# Side-chain replacements in an antibody Fv against a Brachyspira lipoprotein

The target was a periplasmic or secreted lipoprotein from Brachyspira, or possibly one domain of it: MKATYIITLLKKDGWFQVAQKGSHKQFKHNTKKGRVTVPYHSNIDLSIAVIKSIEKQAKIKILNK

The starting Fv, numbered sequentially along each chain, was: VH: EVQLVQSGAEVKKPGASVKVSCKASGYTFTDYDIHWVRQAPGQGLEWIGGISPESGYAYYRRKFQGRVTMTADTSTSTVYMELSSLRSEDTAVYYCAREEEGEGTGYIVGYYWGQGTLVTVSS VL: DVQVTQSPSSLSASVGDRVTITCRSSQSLLAGDGNNYLSWYLHKPGKAPQLLIYDASTRASGVPDRFSGSGSGTDFTLTISSLQPEDFATYYCLQLFFSPLTFGQGTKVEIK

Here is the predicted structure of the unmutated complex.
Amino acid sequence: MKATYIITLLKKDGWFQVAQKGSHKQFKHNTKKGRVTVPYHSNIDLSIAVIKSIEKQAKIKILNK
Amino acid sequence: EVQLVQSGAEVKKPGASVKVSCKASGYTFTDYDIHWVRQAPGQGLEWIGGISPESGYAYYRRKFQGRVTMTADTSTSTVYMELSSLRSEDTAVYYCAREEEGEGTGYIVGYYWGQGTLVTVSS
Amino acid sequence: DVQVTQSPSSLSASVGDRVTITCRSSQSLLAGDGNNYLSWYLHKPGKAPQLLIYDASTRASGVPDRFSGSGSGTDFTLTISSLQPEDFATYYCLQLFFSPLTFGQGTKVEIK
Repeated sequence: MKATYIITLLKKDGWFQVAQKGSHKQFKHNTKKGRVTVPYHSNIDLSIAVIKSIEKQAKIKILNK
Repeated sequence: EVQLVQSGAEVKKPGASVKVSCKASGYTFTDYDIHWVRQAPGQGLEWIGGISPESGYAYYRRKFQGRVTMTADTSTSTVYMELSSLRSEDTAVYYCAREEEGEGTGYIVGYYWGQGTLVTVSS
Repeated sequence: DVQVTQSPSSLSASVGDRVTITCRSSQSLLAGDGNNYLSWYLHKPGKAPQLLIYDASTRASGVPDRFSGSGSGTDFTLTISSLQPEDFATYYCLQLFFSPLTFGQGTKVEIK
């Protein structure tokens, strides 16, 4: 699963990009606390472990859609 | 105590299929993904893929895509890995390993392992 | 695929020696959650692999204090401070940040 798809799901939930540090894009939400960091590599899939970490940070479902 | 118990050794001919089981006990089966790793003779460890028993969602290394199927049976707390169109290079010891969280937010694959299943593919 | 490369491929050592093994990743394994998605395993023929270190530096439960991990991002080190007879084995690093998960090629530690 590529970072671009994950970012699409985050934006659909109301997360928006506030910064980028190297390959990592950082997201905030108006009503959800915390920050979500997505490693962005256009040619490389993220592991299930990283996707699960993003699900926890963003409080969304990605893998069971 | 957490245990992963695998099915016994298999001998197969090229072109056949093998289905290896991994029976879990000592924990809530649906809480943790199961990964599969193999080691061919004289080679290093190779990750094959994994499965979420909760959703049945399986994910595979691309070289195995189309030949491997992972399934979970929640009624028996058992994960299966089936590898089809066997070749001699598929001769290996196959391991199941449990995913879990470590201290803090640490990510672990393989604190708990099955004992291994030798699959031999010979003509 | 993101590769991890171990060095050395093999070494000979005596009981009591300090041993260091390095693992280098072609991409950073440091995530925004602060974790380095890098683990170390010990493997002996006929036995399942044994987890030593996860998150680059955290010792797994039951692993002796002589094992330690260090590093961040792309460069990681496993250190055995005083090699014991049971430590002669092959050691693997595993990156868990990118799909597919990839092991290093292994480092065989042999008795001198």

All structures and outcomes were computed rather than measured, so every effect on binding is a prediction.

1. The first variant combined heavy-chain Y57->R and Y59->S with light-chain F98->V. Heavy-chain Y57 had grazed target I48 and L63, Y59 had rested against target I48, and light-chain F98 had nestled among target H41, I44 and L46. The variant ranked worse than the starting design, which remained the incumbent. The model could not place it reliably on the target. Losing three aromatic rings from largely nonpolar contacts was a plausible cause, but no single replacement could be blamed.

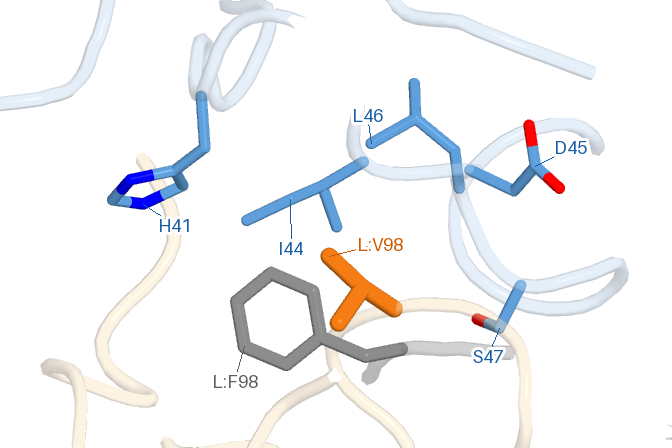
Light-chain F98->V is shown with the old side chain in gray, the new one in orange, and target H41, I44, D45, L46 and S47 in blue. In every panel, a dashed line is a polar contact in that particular model; the description keeps to bonds found in a majority of the models.

2. Next came heavy-chain S55->Q, Y59->R and Y107->M. S55 had hydrogen-bonded to target N64, while Y59 and Y107 had lain against target I48 and A49, respectively. Predicted binding was reduced, and the incumbent stayed. The modeled complex was too uncertain to interpret, though flexible side chains may have covered this nonpolar stretch of helix less well than flat rings.

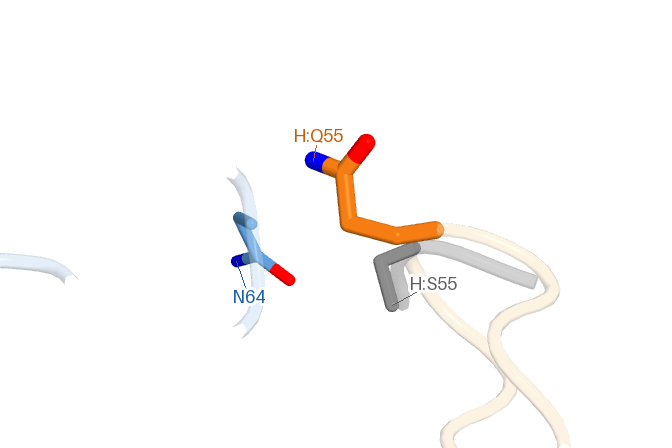
Heavy-chain S55->Q appears beside target N64, with the variant overlaid on the earlier design's pose.

3. Heavy-chain D33->H was paired with light-chain Y37->W. The aspartate had formed a salt bridge with target K52, and the tyrosine had touched target A49 and V50. This variant ranked better and became the incumbent. The histidine lay against target K52 without a salt bridge, while the tryptophan kept its predecessor's contacts and also reached target S53. A closer fit along the helix may have helped, although the two contributions could not be separated.

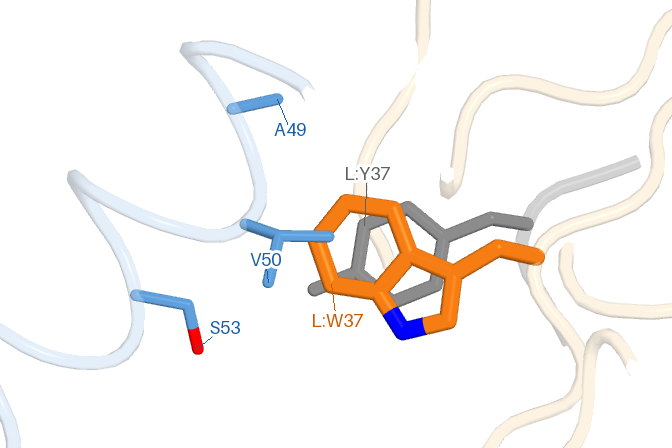
Light-chain Y37->W is drawn with target A49, V50 and S53.

4. The light chain received G32->D, F97->Y and L101->G. G32 had skimmed target H24 and T37, and L101 had skimmed target S47. F97 had pressed against target P39 and V50 while its backbone hydrogen-bonded to target S47. The set was predicted to be very harmful and was dropped. No dependable structure emerged. Crowding where the glycine had been, a hydroxyl near nonpolar residues and a looser CDR-L3 loop were all possible causes.

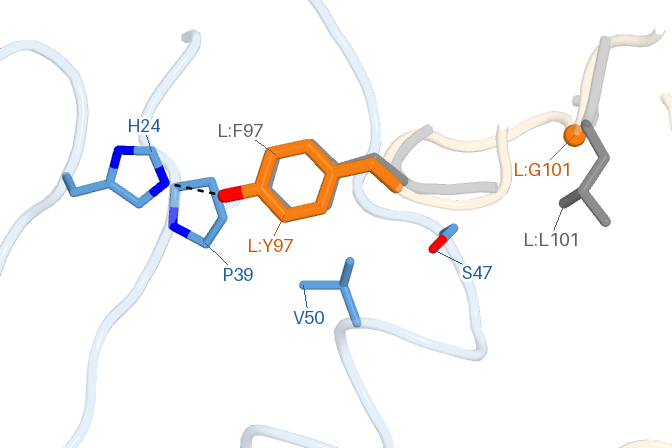
Light-chain F97->Y and L101->G are shown with target H24, P39, S47 and V50.

5. Light-chain L96->N was tried alone, at a CDR-L3 position whose backbone hydrogen-bonded to target S47. Predicted binding improved, and the replacement was carried forward. The asparagine kept that backbone bond, and the new contacts arose in CDR-H3: heavy-chain T105 gained a backbone hydrogen bond to target S53, and heavy-chain Y107 settled against the same serine. The benefit therefore seemed indirect, perhaps reflecting a change in how the neighboring loops sat together.

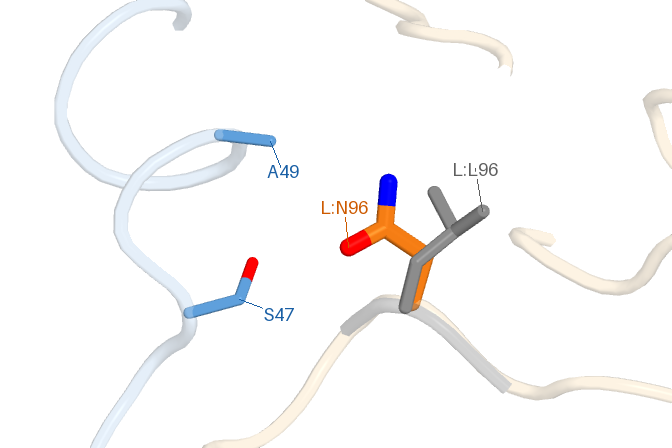
Light-chain L96->N appears with target S47 and A49.

6. Heavy-chain H33->E changed the CDR-H1 residue lying against target K52. By the model, this variant was less likely to bind than the incumbent, so histidine stayed. The glutamate maintained contact with the lysine and added a salt bridge, so the contacts alone did not explain the result. One possibility was that stripping water from a carboxylate cost more than the charge pair returned, especially as heavy-chain E99 already offered that lysine a partner.

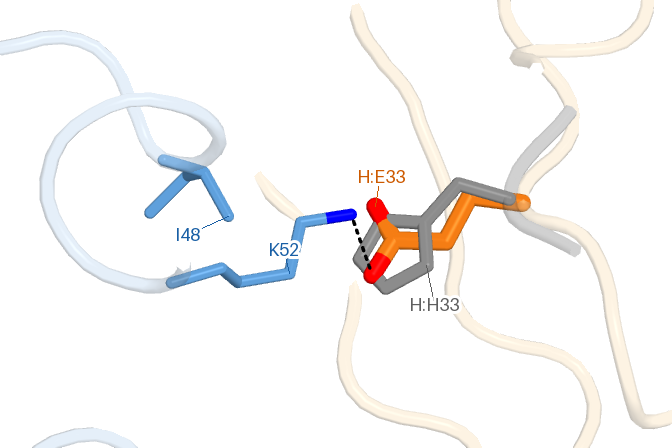
Heavy-chain H33->E is drawn beside target I48 and K52.

7. This variant joined heavy-chain T105->S to light-chain L30->N and S99->D. The old residues had made backbone hydrogen bonds to target S53, H24 and D45, respectively, and the threonine had also touched target Q57. The combination was predicted to be helpful and became the incumbent. The backbone bonds survived, but the contact with target Q57 disappeared, as did one between light-chain V2 and target I44. Light-chain D99 now leaned against target D45 despite their like charges. These contacts offered no clear reason for the gain.

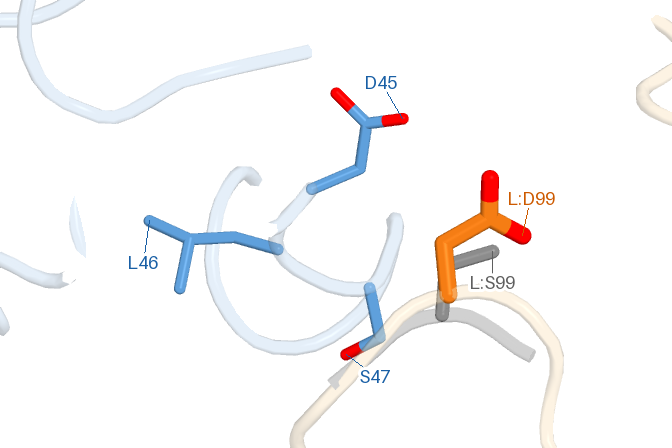
Light-chain S99->D is shown with target D45, L46 and S47.

8. Heavy-chain Y59->I accompanied light-chain N30->R and D99->H. The tyrosine had covered target I48, the asparagine had made a backbone hydrogen bond to target H24, and the aspartate had sat against target D45, bonded backbone to backbone. Predicted binding was greatly reduced, and none of the replacements was kept. Without a trustworthy pose, the lost ring could not be distinguished from the bulkier light-chain residues as the cause.

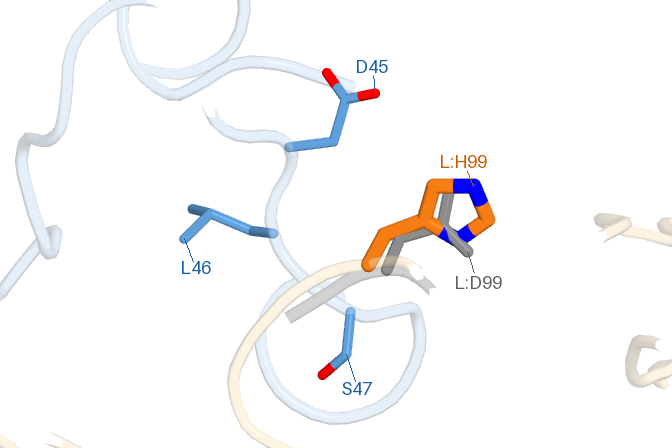
Light-chain D99->H appears alongside target D45, L46 and S47.

9. Heavy-chain Y59->F and E101->Q were combined with light-chain F98->L. Their respective target partners had been I48, K56 through a salt bridge, and the patch of H41, I44 and L46. The variant ranked far worse, leaving the incumbent in place. Its position on the target was unresolved. Each replacement looked conservative, but together they removed a hydroxyl, a charge and an aromatic ring, any of which might have mattered.

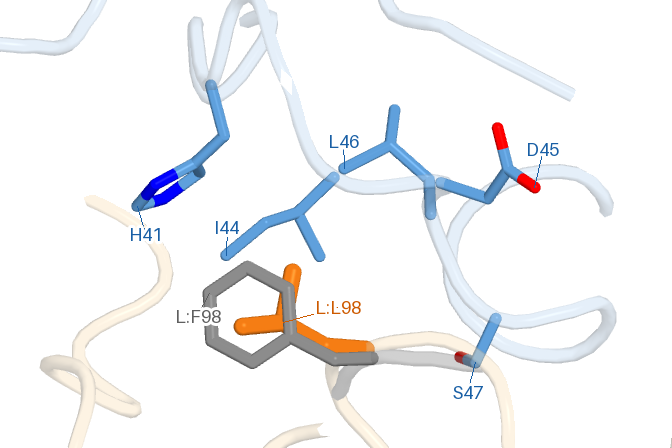
Light-chain F98->L is drawn among target H41, I44, D45, L46 and S47.

10. Heavy-chain S55->R and Y59->L both fell in CDR-H2, where the serine by then only brushed target N64 and the tyrosine still met target I48. The model judged this pair much less likely to bind, and it was set aside. The arginine formed a salt bridge with target E55 but also approached the positive charge of target K61, while the leucine still reached target I48. Repulsion may have offset the new bridge, and leucine may have been a poor substitute for the ring.

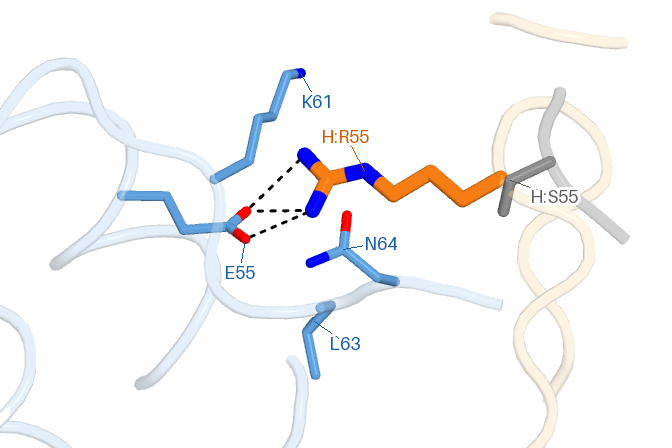
Heavy-chain S55->R is shown with target E55, K61, L63 and N64.

11. Heavy-chain H33->D came with light-chain W37->F and F98->Y. On the target, the histidine had contacted K52, the tryptophan A49, V50 and S53, and the phenylalanine H41, I44 and L46. The combination was predicted to be harmful and was not retained. The aspartate restored the salt bridge to target K52, but neither light-chain F37 nor heavy-chain Y107 reached target S53, and light-chain Y98 lost target H41. Thinner packing may have contributed, and the result agreed with variant 6 in favoring histidine over an acid.

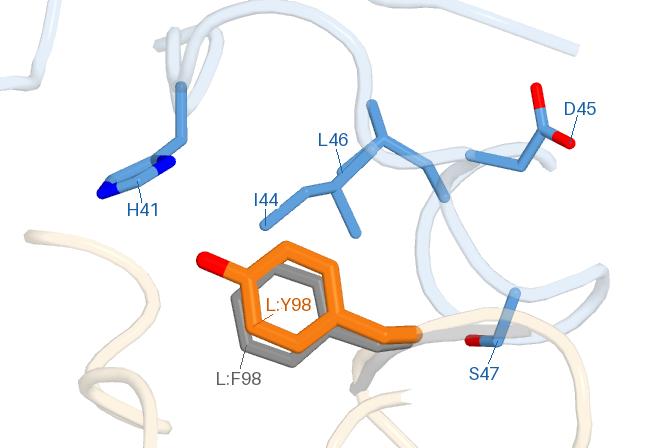
Light-chain F98->Y appears with target H41, I44, D45, L46 and S47.

12. Heavy-chain Y59->L was then made by itself, replacing the ring that lay against target I48. It ranked far worse than the incumbent, so tyrosine remained. The model found no convincing arrangement for the complex. Because this replacement stood alone, it showed that leucine could have accounted for the drop in variant 10. Hydrophobicity was apparently insufficient here, and the tyrosine's shape, reach or hydroxyl probably mattered.

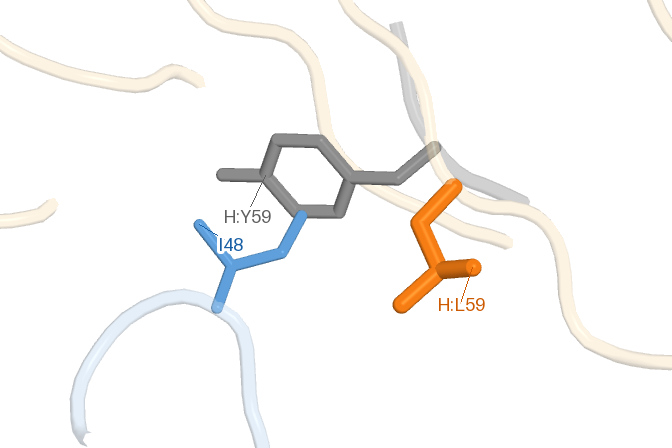
Heavy-chain Y59->L is drawn next to target I48.

13. Heavy-chain H33->Q and Y107->E were introduced with light-chain F98->Q. The histidine had adjoined target K52, the tyrosine had spanned target A49, K52 and S53, and the phenylalanine had covered target H41, I44 and L46. Predicted binding fell sharply, and the incumbent stood. No new contacts could be assigned with confidence. Exchanging rings for flexible polar side chains plausibly removed packing surface from both chains at once.

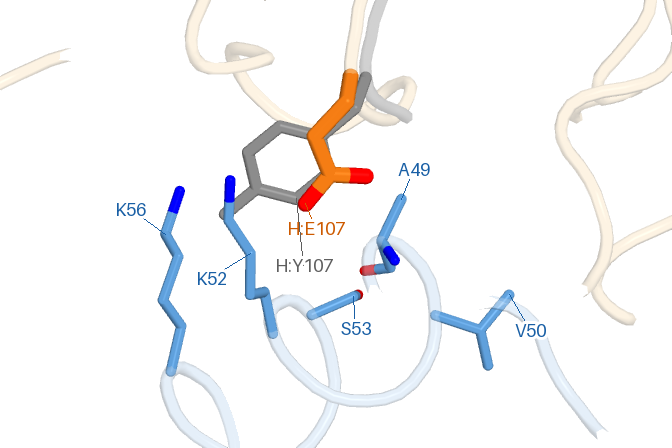
Heavy-chain Y107->E is shown near target A49, V50, K52, S53 and K56, with the variant superimposed on the earlier design's pose.

14. Light-chain G32->S and F98->R altered a glycine in slight contact with target H24 and the ring seated on target H41, I44 and L46. The pair was predicted to be strongly harmful and was discarded. The binding geometry was again uncertain. A charged arginine probably suited that largely nonpolar patch poorly, though the serine might also have disturbed CDR-L1.

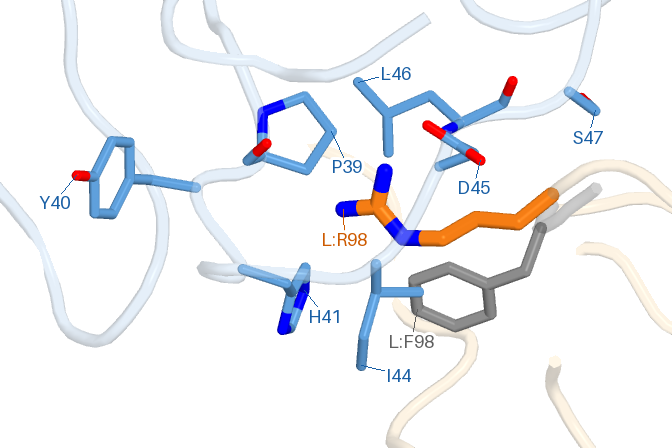
Light-chain F98->R appears with target P39, Y40, H41, I44, D45, L46 and S47, with the variant overlaid on the earlier design's pose.

15. The light chain received Q27->N, W37->L and F97->M. Q27 had touched target I44, W37 had lain across target A49, V50 and S53, and F97 had met target P39 and V50 while bonding to target S47 through its backbone. Predicted binding improved, making this variant the incumbent. Light-chain N27 only grazed target H41 and I44, and L37 only grazed target V50, while M97 retained target P39 and the backbone bonds. In the heavy chain, S105 and Y107 let go of target S53, while Y107 and the backbone of G104 gained hydrogen bonds to target K56. The smaller light-chain residues may have let CDR-H3 resettle, but none could be credited individually.

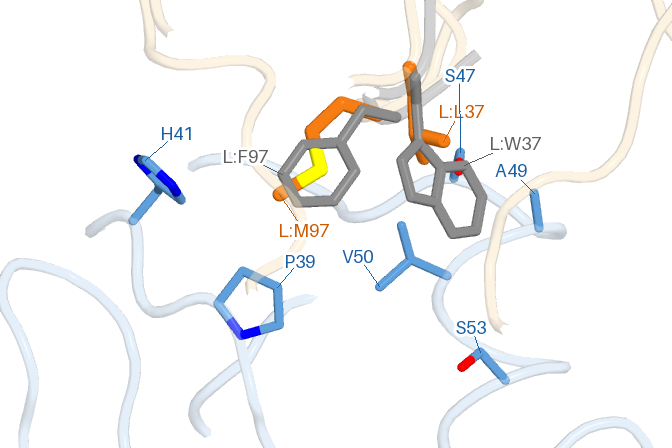
Light-chain F97->M and W37->L are drawn with target P39, H41, S47, A49, V50 and S53.

Variant 15 was the best design overall, ranking far better than the start and having a confidently predicted interface. It carried heavy-chain D33->H and T105->S, together with light-chain Q27->N, L30->N, Y37->L, L96->N, F97->M and S99->D.

Its sequence was: VH: EVQLVQSGAEVKKPGASVKVSCKASGYTFTDYHIHWVRQAPGQGLEWIGGISPESGYAYYRRKFQGRVTMTADTSTSTVYMELSSLRSEDTAVYYCAREEEGEGSGYIVGYYWGQGTLVTVSS VL: DVQVTQSPSSLSASVGDRVTITCRSSNSLNAGDGNNLLSWYLHKPGKAPQLLIYDASTRASGVPDRFSGSGSGTDFTLTISSLQPEDFATYYCLQNMFDPLTFGQGTKVEIK

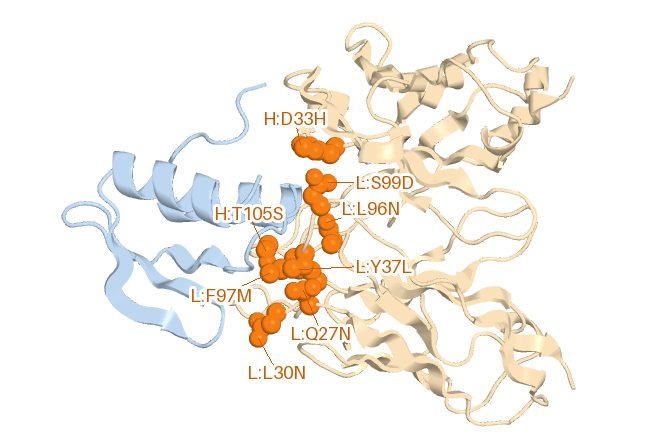
The whole final complex is shown with the target in pale blue, the binder in pale orange, and side chains that differ from the start as orange spheres.

Taken together, the predictions favored a binder that presented aromatic rings to the target's nonpolar surfaces. The clearest case was heavy-chain Y59 on target I48, where leucine alone was very harmful and every variant lacking the tyrosine ranked worse. Light-chain F98 on target H41, I44 and L46, and heavy-chain Y107 along target A49, K52 and K56, also appeared worth preserving, although they were only ever replaced in combinations. At target K52, the model preferred heavy-chain H33 for packing, with heavy-chain E99 supplying the salt bridge.

Backbone hydrogen bonds carried much of the remaining interface: light-chain N96 and M97 to target S47, light-chain D99 to target D45, light-chain N30 and G32 to target H24, and heavy-chain G104 to target K56. Asparagine was favored over leucine at light-chain position 96, while light-chain positions 37 and 97 accepted nonpolar side chains without rings. The predictions argued against giving up heavy-chain Y59, against an acid at heavy-chain position 33 merely to gain a salt bridge, and, more tentatively, against smaller, polar or charged substitutes for light-chain F98 and heavy-chain Y107.